# Side-chain variation in a minibinder against a Bacteroides KilA-N domain-containing protein

An isoleucine near the C-terminal end of the target sequence is the most distinctive residue of this site, with side chains from the binder's first and fourth helices converging on it. The target is a KilA-N domain-containing protein from Bacteroides, and the binder is a helical miniprotein of 93 residues. All structures and effects on binding described here are inferred by computation, not observed in experiments.

Target sequence: MKYEFIADNGARFEMDIEANKLMLDVAKVAESLRKDKQPQVWMNKRSVPGFLDLACKQMGCKADKLVHEVRKVDGTVELWLEAFVAMEYLRWADDRLATWFAGKINELISDGTISCE

Starting binder sequence: SNGPPTEFQKKRYRELGQAGREAFEEALEEFKKEGKASEEDEKEVRKQIKKFEGPVTAQEVFDAILKIAGLNIELGIAIEVRFMQKFIELLQQ

Predicted structure:
């Protein structure tokens, strides 16, 4: 069962209860950031493939479960990152966005917005 | 803006503390058995676990995970994976 949410800033989340996975479209979050902070810049860093390999080992999954790019017909590109991967990108790009993301996760558990209500 | 946390919210924050402690302890013990955790790693993990003895927010747990990842990235990832599994379970009940 999958749930999708849209935050006030238009950022989209997808939660997959059965897979124990939360995904964030970081391309949407990054729209306000400088060009050198865009997700593609982070993804091209030499340290990121090794980081993703470690994450895949710990999660017992392939990389396509952690990183999912969607190209829309209108030219829009979405980049869905699993929560831990998203947090690492956001911390590198702008620590305030990492804080914002953690706050959104906290709202899910504390406000009973899904399965708690 | 919110008033003081409700009793429901306090219960959820305590449950997050439990999930955080379990994720940190389980990952640390696995890594120790495999020889992949240093004395510095264990000391920092136990320092962070003390913060989870009471109620915590998800934000506080993620901040703690990031401190561990700064010392041992693989351990930080293992903790986060365990925490996210427990967190998703909490969202269901």
């Amino acid at each position: 069962m999958k749930y999708e949410f849209i935050a006030d800033n238009g950022a989209r989340f997808e939660m997959d209860i059965e897979a124990n996975k939360l995904m964030l479209d970081v391309a949407k979050v990054a729209e306000s950031l400088r060009k050198d902070k865009q997700p593609q810049v982070w993804m091209n860093k030499r340290s990121v493939p090794g980081f993703l390999d470690l994450a895949c080992k710990q999660m017992g999954c392939k990389a396509d479960k952690l990183v999912h790019e969607v190209r829309k017909v209108d030219g829009t590109v979405e980049l869905w990152l699993e929560a831990f991967v998203a947090m690492e990108y956001l911390r590198w790009a702008d620590d305030r966005l990492a804080t914002w993301f953690a706050g959104k996760i906290n709202e899910l558990i504390s406000d009973g917005t899904i399965s708690c209500e | 803006s919110n008033g003081p946390p409700t009793e429901f919210q306090k219960k959820r924050y305590r449950e997050l503390g439990q999930a955080g402690r379990e994720a940190f302890e389980e990952a640390l013990e696995e890594f120790k058995k495999e020889g992949k955790a240093s004395e510095e790693d264990e000391k920092e993990v136990r320092k962070q676990i003390k913060k989870f003895e009471g109620p915590v927010t998800a934000q506080e747990v993620f901040d703690a995970i990031l401190k561990i990842a700064g010392l041992n990235i693989e351990l930080g990832i293992a903790i986060e994976v365990r925490f996210m599994q427990k967190f998703i379970e909490l969202l269901q009940q």

That isoleucine is target I109. Binder helix 1 lies against it and its neighbour S110, helix 3 reaches target M87, R91 and N106, and helix 4 runs from target L54 past F84 to M15. Each design is compared with the baseline, the best sequence up to that point, and all mutations are in the binder.

## R12K and Y13K

Together, R12K and Y13K are predicted to impair binding. In the starting helix 1, R12 rests on target I109 and Y13 on target S110. With lysine at both positions, the binder cannot be placed reliably. Losing the flat guanidinium group, the aromatic ring or both may be responsible, and the pair is dropped.

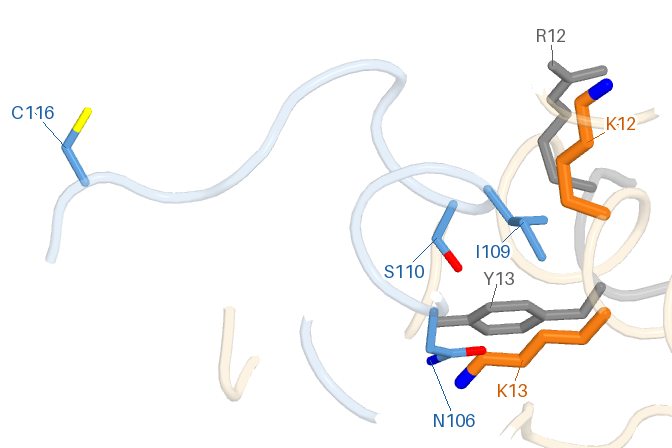
R12K and Y13K near target N106, I109 and S110, with old side chains in gray, new ones in orange and target residues in blue. These views use one predicted model apiece and draw its polar contacts as dashes; a bond that most other predictions lack is treated as absent in the text.

## F62N and I77V

The calculation disfavors F62N combined with I77V. F62 in helix 3 lies against target M87 and I105, while I77 in helix 4 meets target F51, L54, A55, Q58 and F84. The mutant yields no trustworthy arrangement of the complex. Both mutations remove nonpolar surface, a plausible cost that cannot be assigned to either alone.

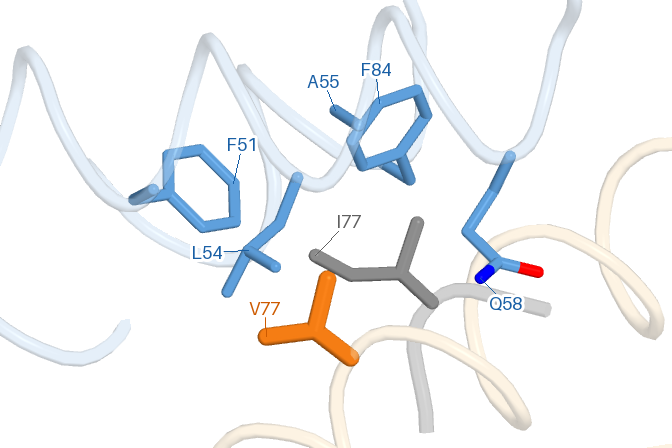
I77V with target F51, L54, A55, Q58 and F84.

## I65W

I65W is expected to make little difference. I65 in helix 3 only grazes target F84, whereas tryptophan reaches target E88. Elsewhere, binder L16, A58 and M84 lose packing against target I109, N106 and L22, respectively. The gain and losses may cancel, and the starting sequence remains the baseline.

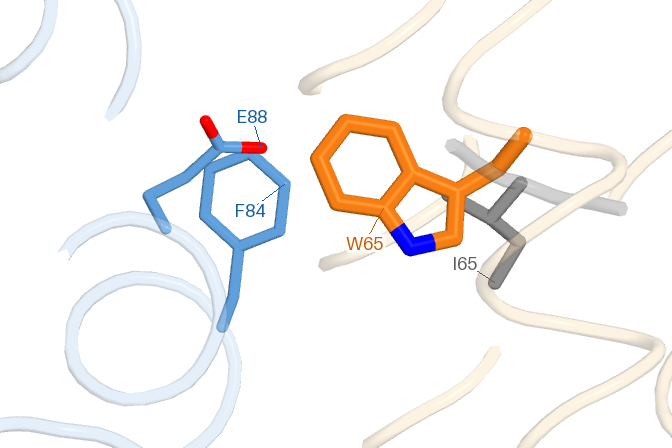
I65W beside target F84 and E88.

## V81I

Predicted binding is essentially unchanged by V81I. This helix 4 valine touches target Q58 and M59, and isoleucine extends to A55 and F84 as well. Binder E80 gains a salt bridge to target R91 but approaches the like-charged E88, while binder I77 and M84 lose contact with target A55 and L22. The extra methyl group seems merely to redistribute contacts, and valine stays.

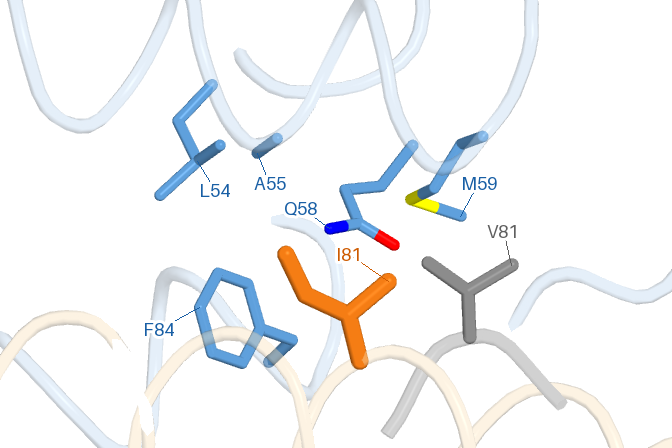
V81I among target A55, Q58, M59 and F84.

## F8Y and L91I

F8Y with L91I is predicted to improve binding, and both enter the baseline. F8 in helix 1 skims target I109, S110 and G112, while tyrosine skims only S110. In helix 4, leucine and isoleucine at position 91 both sit against target M15, L108 and I109. Binder L16 loses packing on target I109, as do T57 and A58 on target N106. These contacts do not explain the gain, and neither mutation can be credited separately.

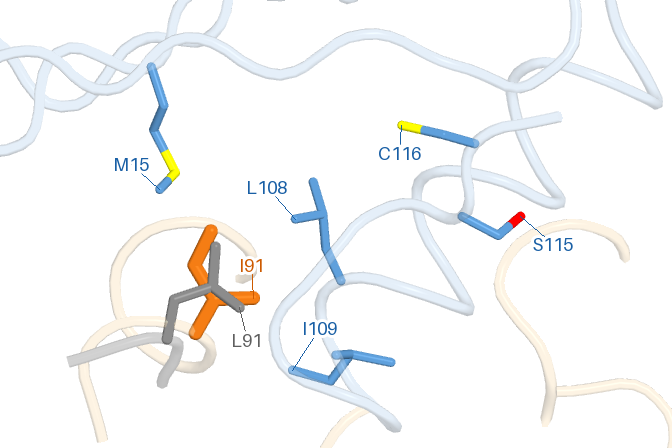
L91I with target M15, L108 and I109.

## E74K

E74K is expected to hurt and is not kept. Glutamate and lysine at this helix 4 position both lean on target L54, so packing offers no explanation. The charge reversal may act through longer-range electrostatics or within the binder itself.

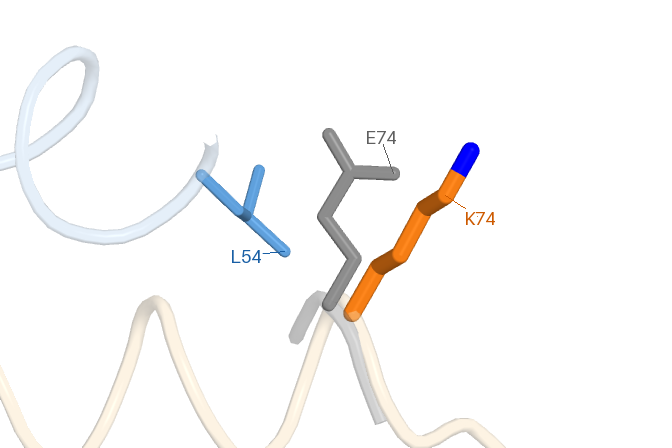
E74K next to target L54.

## Y13R

The Y13R mutation is predicted to destabilize the complex. In the current baseline, Y13 lies against target I109, whereas arginine only brushes N106 and S110. Binder T57 and A58 regain packing on target N106 without making up the difference. The ring probably covers this surface better than a flexible cation, a reading consistent with the earlier design containing Y13K.

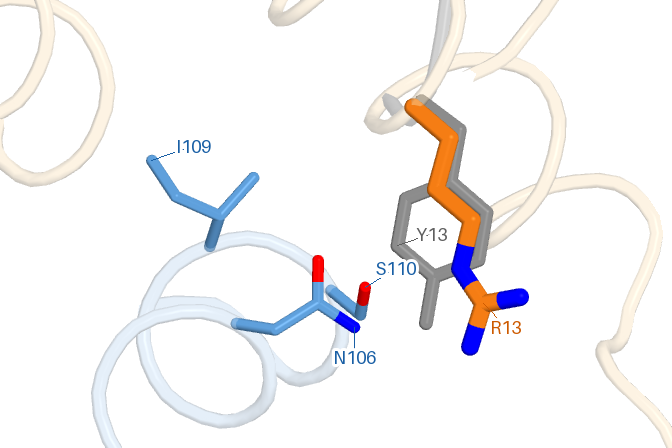
Y13R near target N106, I109 and S110.

## I77F

I77F is disfavored by the calculation. Isoleucine here contacts target F51, L54 and A55, and phenylalanine adds Q58 and F84. Binder I65 and L66 also come against target F84, although I88 loses target K21. More contact need not mean better fit: the ring may be too bulky for the space between the helices, and isoleucine is retained.

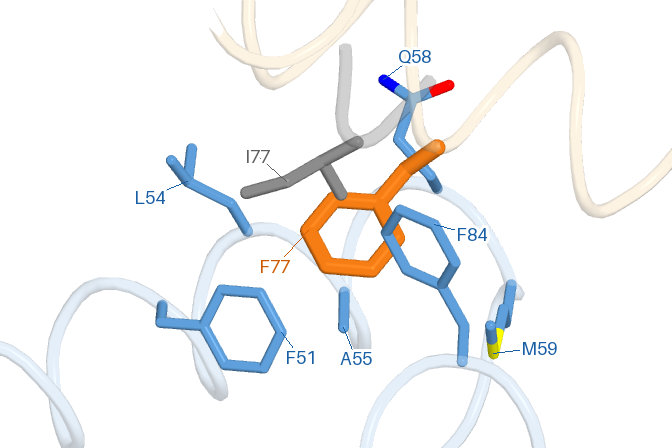
I77F among target F51, L54, A55, Q58 and F84.

## F87W

Binding is predicted to weaken with F87W. F87 in helix 4 sits against the aliphatic target residues I105, L108 and I109. Tryptophan keeps these partners, reaches target L22 and donates a hydrogen bond to the backbone of I105. Accommodating the larger indole may cost more than these additions return, and the baseline stands.

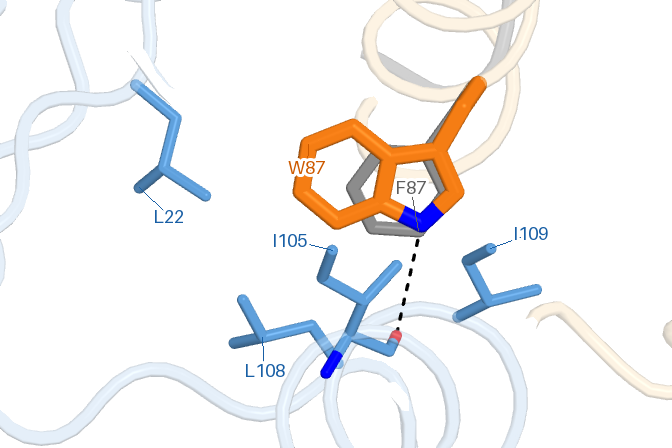
F87W with target L22, I105, L108 and I109.

## E80K

E80K is predicted to impair binding severely. E80 in helix 4 lies over target F84 and forms a salt bridge with R91, despite the nearby negative charge of target E88. The lysine variant has no dependable bound model. A likely cause is that the reversal turns attraction to R91 into repulsion.

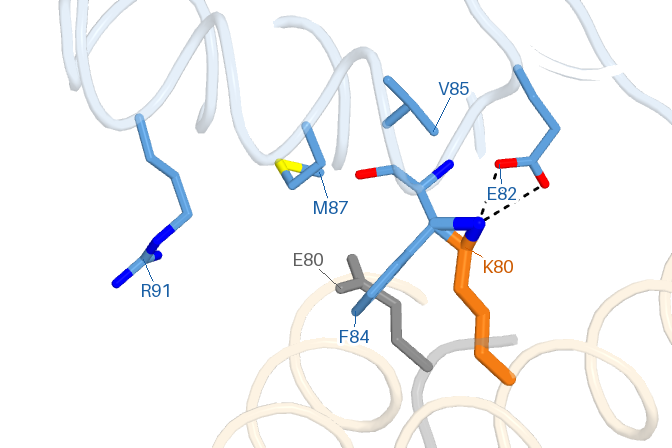
E80K near target E82, F84, M87 and R91.

## L66D and V81L

The combination of L66D and V81L is expected to hurt. L66 in helix 3 rests along target R91, and V81 against target Q58, M59 and F84. The placement of the mutant is too uncertain to assign new contacts. Aspartate might pair with an arginine in principle, but it gives up leucine's nonpolar surface, while leucine at 81 alters the shape of a packed side chain. Either could account for the result.

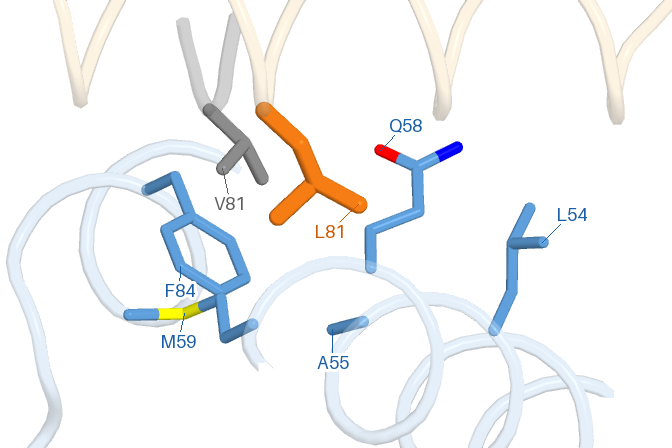
V81L with target Q58, M59 and F84.

## R12V

The calculation strongly disfavors R12V. R12 both packs against target I109 and hydrogen-bonds to its backbone, and with valine no convincing binding geometry emerges. Valine is short, lacks a side-chain donor and is less suited to helices, so it probably removes an anchor for helix 1. Even lysine here was part of a disfavored pair.

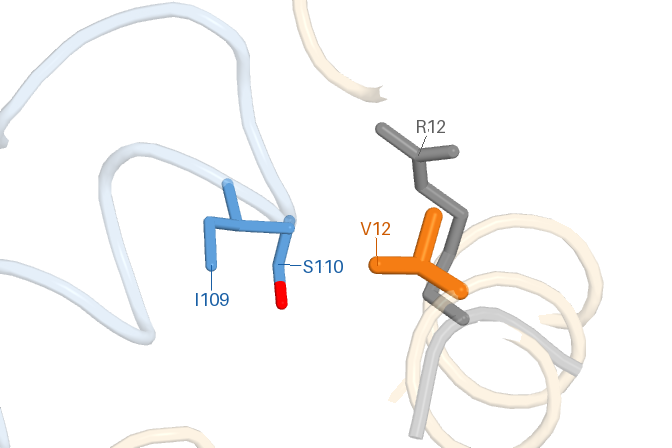
R12V beside target I109 and S110.

## E30Y

E30Y is predicted to be neutral and is set aside. E30 in helix 1 has only a glancing contact with target Q58, and tyrosine finds no lasting partner. Although binder L16 regains target I109, position 30 appears too peripheral to matter much.

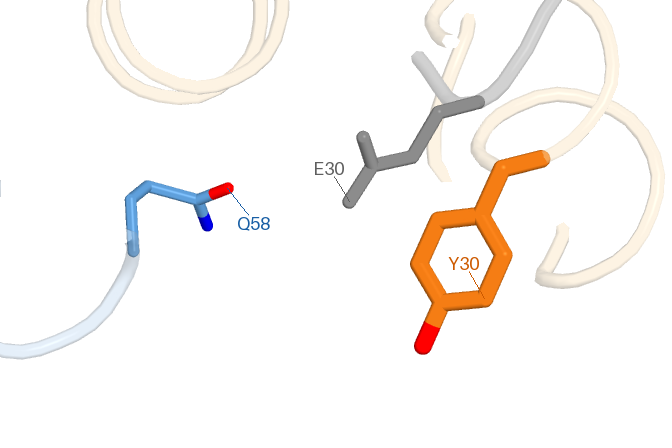
E30Y near target Q58.

## L66Q

L66Q is expected neither to help nor to hurt. Glutamine preserves leucine's packing against target R91 and adds a hydrogen bond to it. That bond may only repay the cost of taking a polar amide out of water. Leucine stays in the baseline.

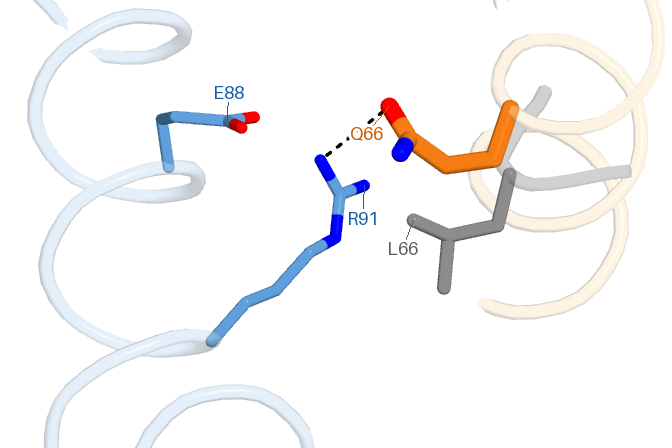
L66Q with target E88 and R91.

## A69R

A69R is predicted to stabilize the complex and is carried forward. Alanine at this helix 3 position makes no persistent contact with the target. Arginine is long enough to form a salt bridge with target E88, though it also approaches the positive R91. The attraction apparently outweighs the repulsion, and it may also ease the proximity of target E88 to binder E80.

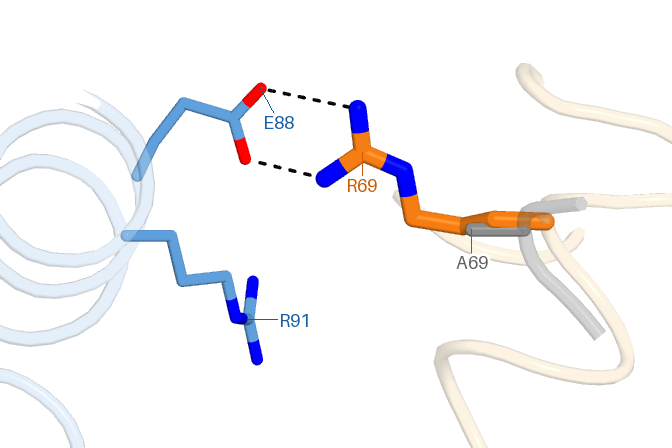
A69R with target E88 and R91.

## E89K

The calculation is indifferent to E89K, which is not adopted. E89 in helix 4 scarcely reaches target N20, while lysine settles against it. Neither forms a salt bridge with the target, which may be why this charge reversal is tolerated.

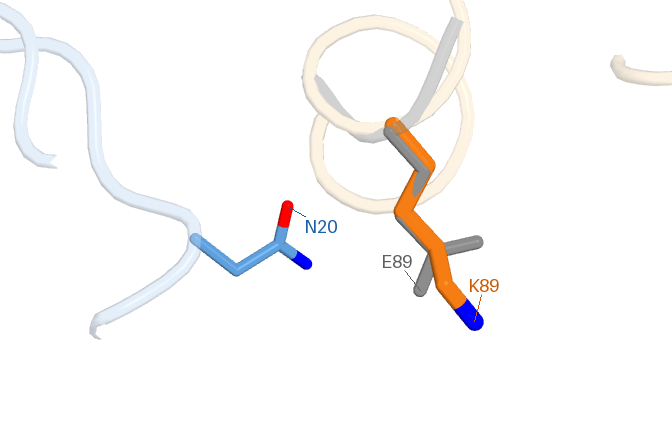
E89K beside target N20.

## A58V

A58V is expected to help, and it joins the baseline. A58 in helix 3 touches target I105 and makes a backbone hydrogen bond to N106. Valine preserves both and adds packing against target A102 and N106, while binder Y13 exchanges its packing on N106 for a hydrogen bond. The small branched side chain probably fills spare room without disturbing the backbone interaction.

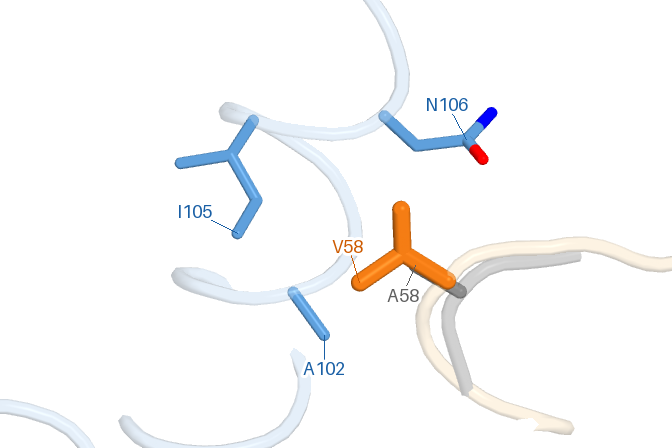
A58V among target A102, I105 and N106.

## F87L

F87L is predicted to improve binding greatly and is retained. Leucine keeps the ring's contacts with target I105 and I109 but gives up L108. Elsewhere, binder Y8 and R12 gain packing on target S110, and I77 on target F84. Binder Y13 loses its hydrogen bond to target N106, and Q59 and F62 lose contact with target A102 and I105, respectively.

Leucine thus ranks above phenylalanine, which ranks above tryptophan. This order suggests that a smaller hydrophobic side chain here lets the surrounding helices seat more comfortably.

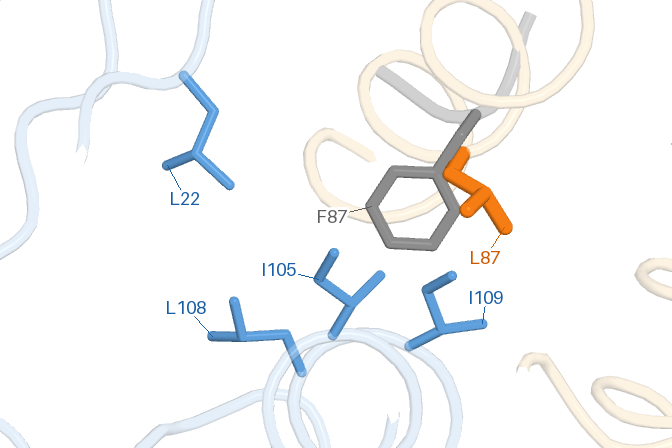
F87L with target L22, I105, L108 and I109.

## F62W and E80R

F62W together with E80R is predicted to destabilize the complex markedly, and neither is kept. F62 contacts target M87 and A102, and tryptophan adds F101 and I105. Arginine at 80 stays on target F84 but replaces the salt bridge to R91 with one to E88. Binder M84 loses target I105, and Q85 loses its backbone hydrogen bond to target N20. The E80K result makes the charge reversal a reasonable suspect, but a cost from the tryptophan cannot be excluded.

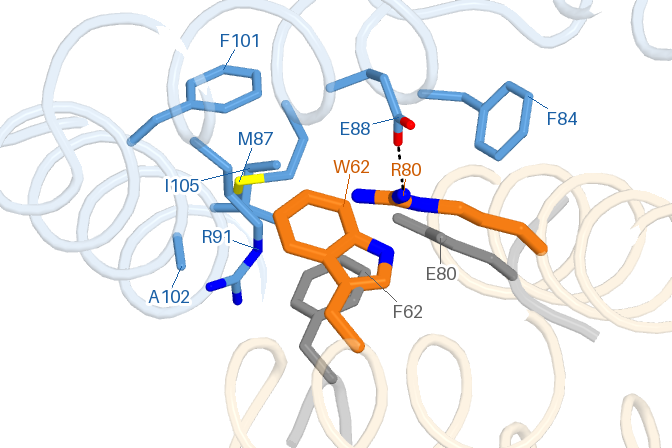
F62W and E80R with target F84, M87, E88, R91, F101, A102 and I105.

## The resulting binder

The best design carries F8Y, A58V, A69R, F87L and L91I. It is predicted to bind far better than the starting sequence, and its interface is modelled with confidence.

Final binder sequence: SNGPPTEYQKKRYRELGQAGREAFEEALEEFKKEGKASEEDEKEVRKQIKKFEGPVTVQEVFDAILKIRGLNIELGIAIEVRFMQKLIELIQQ

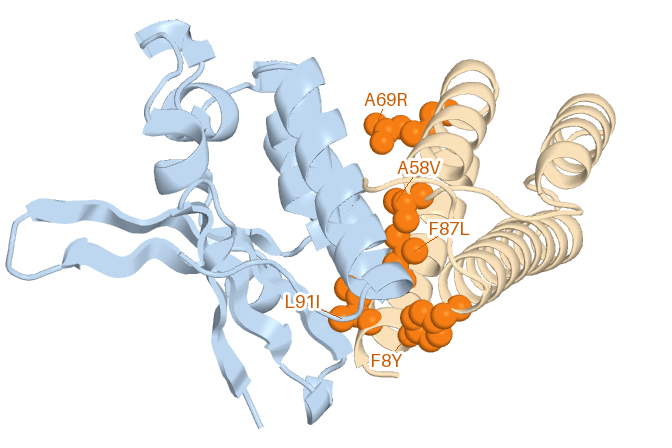
The whole final complex, with the target in pale blue, the binder in pale orange and side chains that differ from the start as orange spheres.

## What the predictions favor against this target

Along binder helix 4, the predictions favor aliphatic side chains of moderate size: I77 against target L54 and F84, valine or isoleucine at 81 against target Q58 and M59, and especially L87 against target I105 and I109. Aromatic rings at 77 and 87 are disfavored even though they touch more of the target. Binder I91 continues this surface toward target M15, although its benefit is predicted only together with Y8.

The favored charges complement the target's neighbouring E88 and R91, with binder R69 paired to the former and E80 to the latter. In helix 3, the calculation prefers valine to alanine at 58, beside target N106, and the best design keeps F62 on target M87. In helix 1, it favors R12, which hydrogen-bonds to the backbone of target I109, and an aromatic Y13.

Binder positions 30, 65, 66 and 89 tolerate the single mutations tried, without predicted gain. Besides excess bulk in helix 4, the predictions argue against a positive charge at 13 or 74, and most strongly against a positive charge at 80 or a short nonpolar residue in place of R12.